Side-chain substitutions in a nanobody against a phage connector protein

The target is the phage gp6-like head-tail connector protein from Erysipelotrichales.

Target sequence: MDNMAKLTILKNNLQMLNNTNDEYLDSLLEQAESLMKREGIQNDETMDYHMAQIDYAAFLFRKRANLEAPFPDHLRWELNNLLFSQKAR

Starting nanobody, numbered sequentially rather than by an antibody scheme: EVQLVESGGGLVQPGGSLTLSCAASGFTFSTYMMAWYRQAPGKKRELVAGVNTDGSTRYMDSVKGRFTISRDNAKNSVYLQMNSLRAEDTAVYYCAALEGVGFPPREDYWGQGTLVTVSS

Modelled complex:
Amino acid sequence: MDNMAKLTILKNNLQMLNNTNDEYLDSLLEQAESLMKREGIQNDETMDYHMAQIDYAAFLFRKRANLEAPFPDHLRWELNNLLFSQKAR
Amino acid sequence: EVQLVESGGGLVQPGGSLTLSCAASGFTFSTYMMAWYRQAPGKKRELVAGVNTDGSTRYMDSVKGRFTISRDNAKNSVYLQMNSLRAEDTAVYYCAALEGVGFPPREDYWGQGTLVTVSS
């Protein structure tokens, strides 16, 4: 999945109708990849990886508006499933 | 010392059932994801089933509906109930303890394996 496709999905998740935040959202996608790497998850170019990256970036965006936002259970499930798959390799 | 000890492997006929057990010691079991992997002769090791710390589960497509993974944190044990066994399920089965998201970096641990043979 290319970066434009990731950005489009991320904007839809955040219900954004314009391009005002595009550069910031791109930085959140980069931050998400970096944070996933710290957890031991490599970018294997799978759809599962890209969807988890997008969901992580969405969480990072929402957390700025609410610092008490909990880490979503579905995101933890996605990231743990990536770990299961990548440890087999 | 960390130990993962698999048991319950053996020879079974097609359509039969088998329960694998993995007894864990030497680490904080409840904070690890647990999984069963398998490796058939000449094949790469593959995930069979996993169970997260919250009890949620994941299965490879070919075993869904036939295999059930479970964990018992009080007994530091993980189980794999295998039903409707097929010749293609023949493999060495490995218990693994994997760190989950949100914990400090830790080692993964692997058992030595238990052989399951499905044959007529």

All structures and outcomes here are computed predictions, untested by experiment.

The first step made two substitutions in the binder's CDR3 loop, L98->W and V101->F. L98 had rested against target F84 and K87, while V101 had touched target E39 and L79 and hydrogen-bonded through its backbone to N80. The variant ranked lower than the start. It had no reliable placement on the target, perhaps because one or both aromatic rings were too bulky.

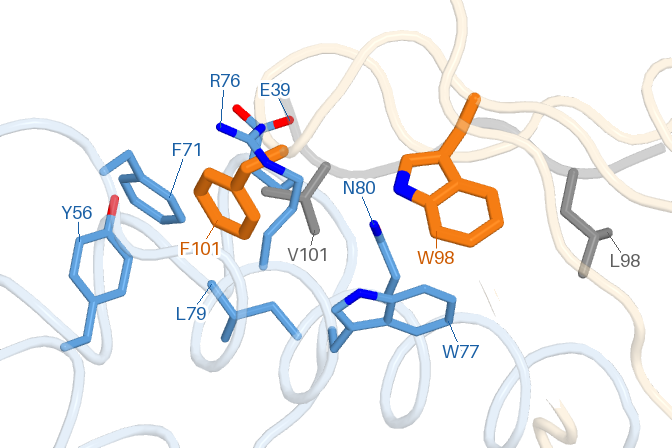
L98->W and V101->F, with old side chains gray, new ones orange and target residues, including E39, L79 and N80, blue. The close-ups each come from a single predicted structure, whose polar contacts are dashed; the text follows the consensus of the predictions, so the two can differ.

Again from the start, L98->D replaced the leucine beside target F84 and K87. Predicted affinity was lower, and the binding geometry became uncertain. Although aspartate might pair with lysine, this site probably prefers a nonpolar group against the phenyl ring and the lysine's hydrocarbon stem.

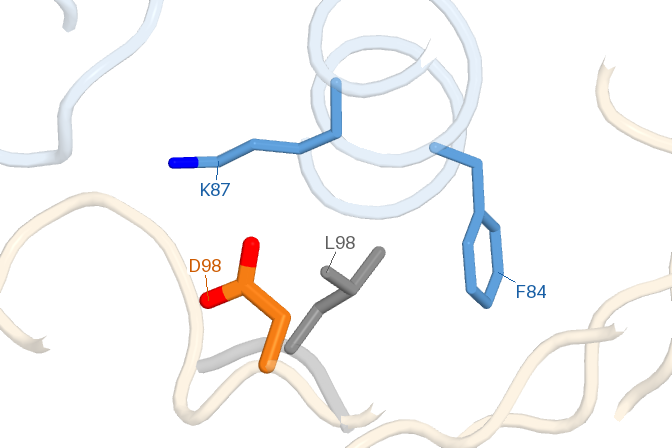
L98->D overlaid on the earlier pose, with target F84 and K87.

Next, E99->R changed a CDR3 glutamate that only grazed target L83. The modelled interaction got stronger, making this the best design so far. R99 lay against target E39, forming a salt bridge with it and a hydrogen bond to its backbone, and binder V101 gained packing against target N80. Reversing the charge apparently gave the acidic E39 a complementary partner.

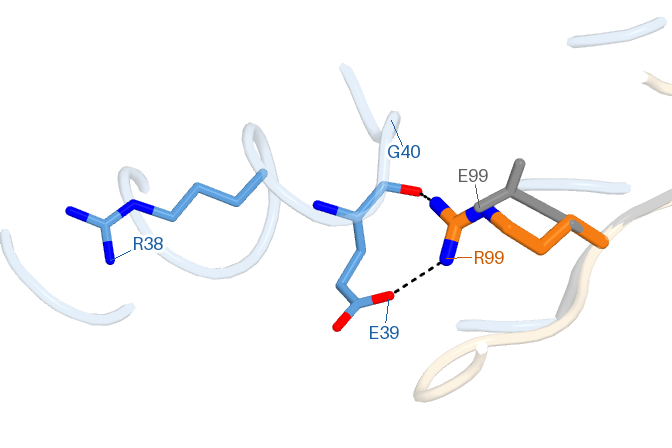
E99->R with target R38, E39 and G40.

With R99 carried forward, V51->Y in CDR2 was paired with L98->G. V51 had scarcely reached target F84, whereas L98 lay against F84 and K87. The calculation strongly disfavored the pair and gave no dependable complex. Glycine would remove the leucine's packing and loosen the loop, though the tyrosine may also have contributed.

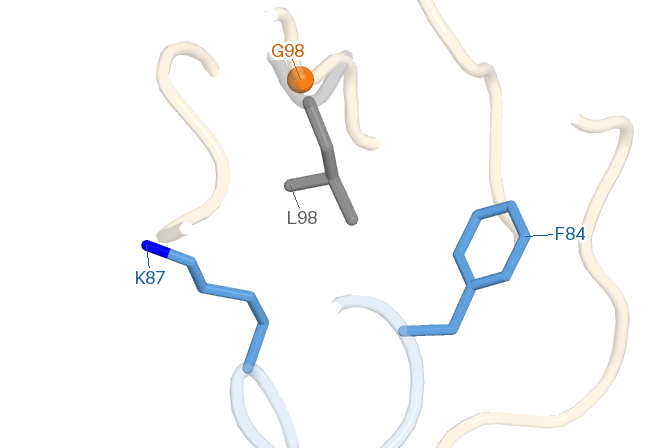
L98->G overlaid on the earlier pose, beside target F84 and K87.

The substitution D108->N altered the CDR3 aspartate that formed a salt bridge with target K87. Predicted affinity was far lower, and the nanobody could not be placed with confidence. Asparagine is nearly the same size but neutral, which suggests that the negative charge was what mattered.

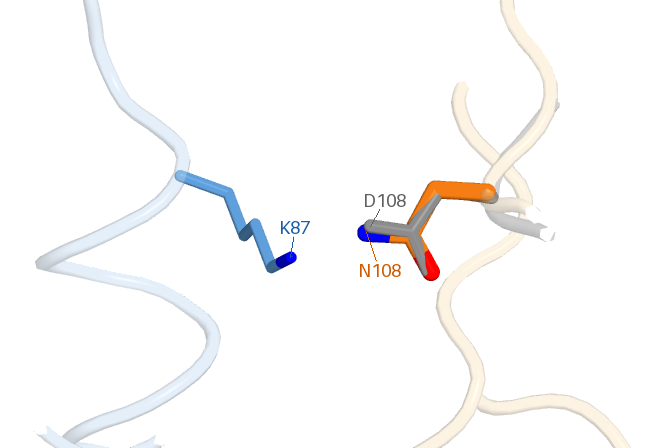
D108->N superimposed on the earlier pose, with target K87.

V101->L then lengthened the CDR3 side chain nestled among target E39, L79 and N80. This variant ranked far below the best design so far, and its contacts were unresolved. Both residues are hydrophobic, so shape is the likelier cause: the site seems to suit a compact, beta-branched valine, consistent with the earlier variant containing phenylalanine.

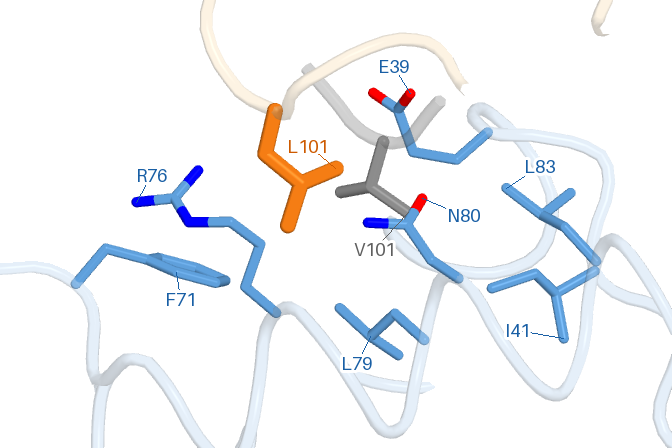
V101->L among target residues including E39, L79, N80 and L83.

The following step combined T31->S in CDR1 with G102->E in CDR3. T31 had no persistent target contact, and the backbone of G102 hydrogen-bonded to target E39. The modelled interaction got much weaker, with no trustworthy arrangement of the two proteins. Repulsion between the new glutamate and E39 is plausible, although neither substitution was tested alone.

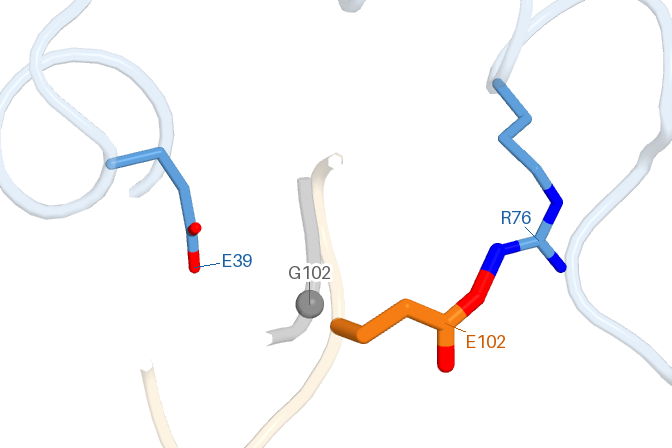
G102->E with target E39 and R76.

R99->E and V101->L were tried together in CDR3, replacing the arginine paired with target E39 and the valine against E39, L79 and N80. The combination was heavily disfavored by the calculation. No clear binding mode emerged. Leucine had already been damaging alone, and giving up the salt bridge probably did not help.

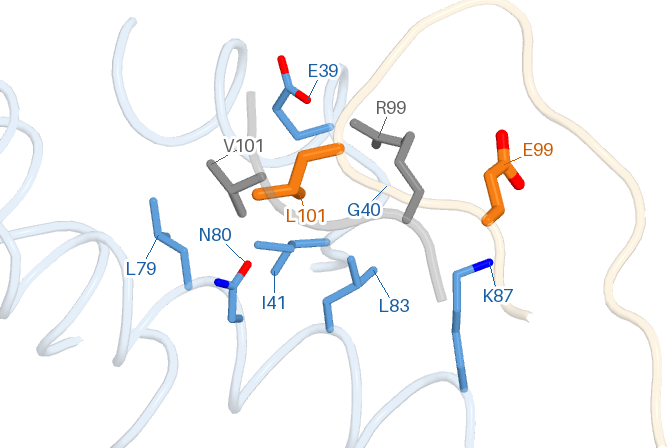
R99->E and V101->L near target E39, L79, N80 and L83.

In CDR2, N52->Q came with R58->V. N52 had touched and hydrogen-bonded to target N80, and R58 had leaned on N81. The variant ranked higher and became the best design so far. Q52 kept the bond to N80, added others to N81 and the backbone of target W77, and packed against W77, N80 and F84. V58 contacted target N81 and F84. Glutamine's extra methylene probably brought more partners within reach, while valine offered F84 a nonpolar surface, but their contributions cannot be separated.

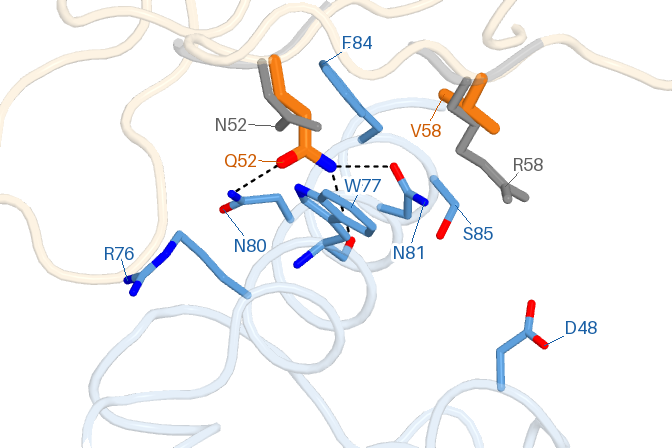
N52->Q and R58->V with target W77, N80, N81 and F84.

On the design carrying Q52, V58 and R99, the next substitutions were A35->L in CDR1 and R99->F in CDR3. A35 had sat against target F84, and R99 had bonded to E39. Predicted affinity fell sharply, leaving no credible pose. Phenylalanine cannot form the arginine's salt bridge, and leucine may have crowded F84; either could account for the loss.

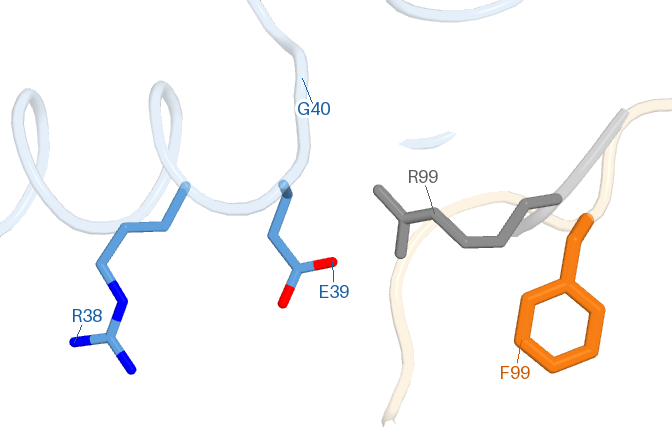
R99->F overlaid on the earlier pose, with target R38, E39 and G40.

A35->F changed only the alanine facing target F84. The result ranked far lower, and its position on the target was uncertain. Aromatic rings often pack well together, but they need space, and the small alanine probably leaves the room that F84 occupies.

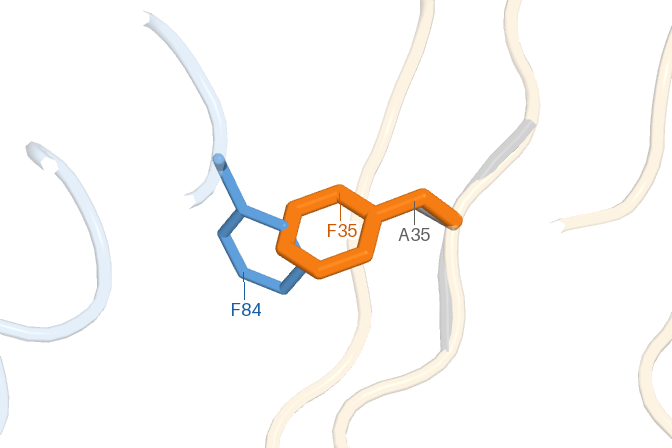
A35->F superimposed on the earlier pose, beside target F84.

Another step introduced V58->K in CDR2 and R106->K in CDR3. V58 had touched target N81 and F84, while R106 had no lasting contact. Predicted affinity was essentially unchanged, and neither substitution was kept. K58 reached the same two residues, suggesting that its hydrocarbon stem could stand in for valine. Elsewhere, binder R99 lost its bonds to target E39, binder V101 traded packing on target N80 for R76, and binder D108 gained packing on target K87. These shifts do not clearly explain the tie.

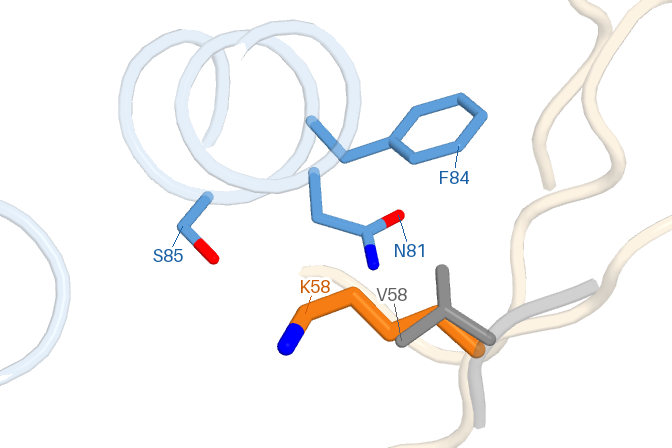
V58->K with target N81, F84 and S85.

Q52->N was then combined with V101->L. The CDR2 glutamine had hydrogen-bonded to target W77, N80 and N81, and the CDR3 valine had contacted E39, L79 and N80. The modelled interaction became far weaker, without a well-defined complex. Leucine may be explanation enough, though the shorter asparagine would probably also forfeit some hydrogen bonds.

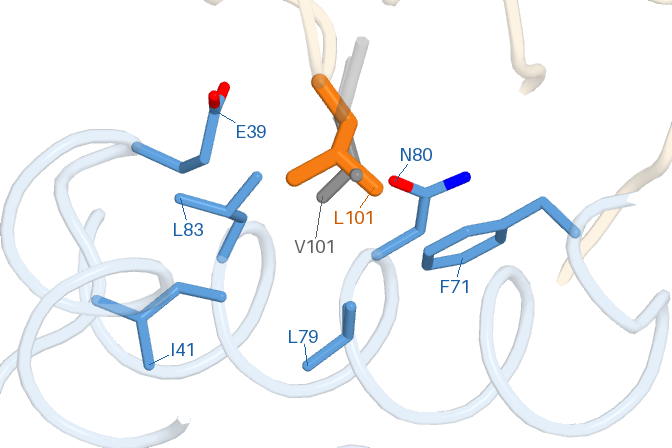
V101->L near target E39, I41, L79 and N80.

Two CDR3 substitutions followed, G102->K and D108->S. G102 had made a backbone hydrogen bond to target E39, and D108 a salt bridge to K87. The calculation disfavored this variant by a wide margin and could not settle its placement. Serine, like asparagine earlier, removed the charge facing K87, so the result says little about lysine at binder position 102.

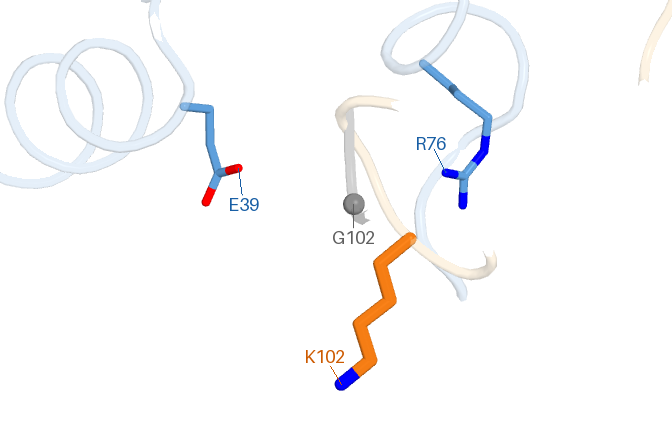
G102->K beside target E39 and R76.

S56->Y in CDR2 was paired with G100->E in CDR3. S56 had contacted target W77, while G100 only brushed E39, N80 and L83. Predicted affinity was higher, and both substitutions entered the best design so far. Binder Y56 still touched W77 and E100 packed against target N80, although binder Q52 lost contact with target F84. Either larger side chain may have covered more of the target's surface.

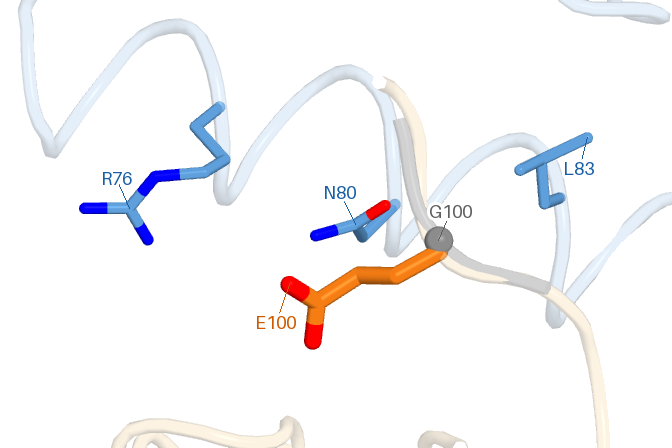
G100->E with target R76, N80 and L83.

From that design came Y56->N and G102->F, replacing the CDR2 tyrosine against target W77 and the CDR3 glycine bonded to E39. The calculation favored the pair, and both were retained. N56 stayed against W77, and binder Q52 regained target F84. F102 preserved the backbone hydrogen bond while adding packing against target E39 and F71. That aromatic contact is a plausible source of the gain, though N56 may share the credit. Evidently position 102 had room for a large side chain, so size alone is unlikely to explain the earlier results there.

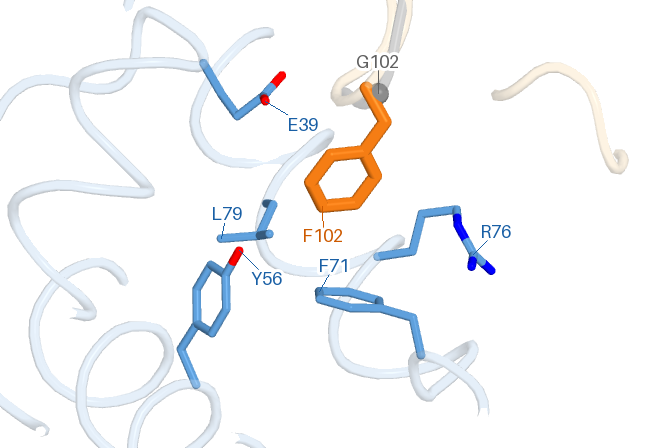
G102->F among target residues including E39, F71, R76 and L79.

A35->R in CDR1 was tried with V51->W in CDR2. A35 had pressed against target F84, which V51 only skimmed. The variant ranked far lower and yielded no reliable interface. A long, charged arginine probably fitted poorly beside F84, in line with the other enlargements of A35, but tryptophan could also have disturbed the nanobody's own packing.

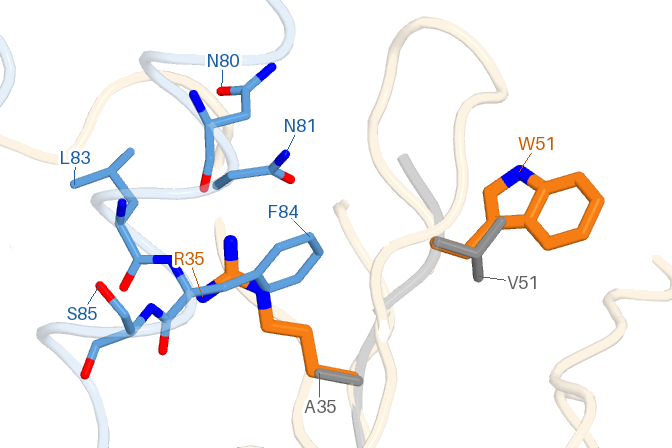
A35->R and V51->W with target N80, N81, L83, F84 and S85.

The best design overall carried N52->Q, S56->N, R58->V, E99->R, G100->E and G102->F. It ranked far higher than the start, and its interface was predicted with confidence.

Final sequence: EVQLVESGGGLVQPGGSLTLSCAASGFTFSTYMMAWYRQAPGKKRELVAGVQTDGNTVYMDSVKGRFTISRDNAKNSVYLQMNSLRAEDTAVYYCAALREVFFPPREDYWGQGTLVTVSS

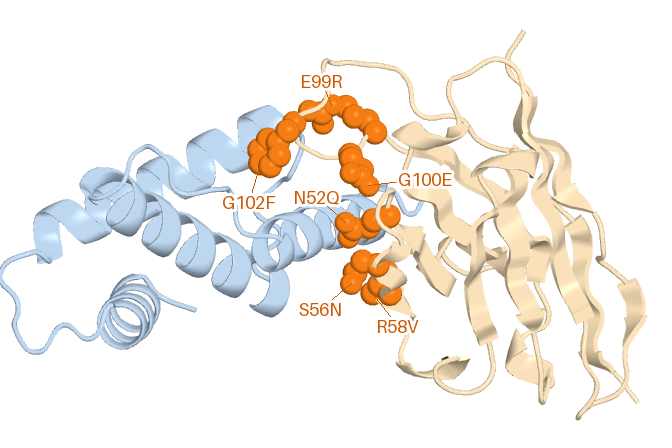
The final complex, with the target pale blue, the binder pale orange and side chains that differ from the start as orange spheres.

The predictions favor a binder that surrounds target F84 with nonpolar side chains, here M33, A35, L47, V58 and L98, while framework Y37 hydrogen-bonds to its backbone. Within that group, they favor keeping position 35 small and position 98 a leucine. Nearby, target W77, N80 and N81 appear to suit a hydrogen-bonding side chain with glutamine's reach at binder position 52, whereas positions 56 and 58 accept more variety.

In CDR3, the predictions favor opposite charges across the interface, with binder R99 facing target E39 and binder D108 facing target K87. They also favor a compact valine at 101 and, with less certain individual credit, glutamate at 100 and a phenylalanine at 102 that reaches target F71. The changes to avoid are enlarging binder positions 35 or 101, putting an acid at 98 or possibly 102, and removing the charge at 99 or 108.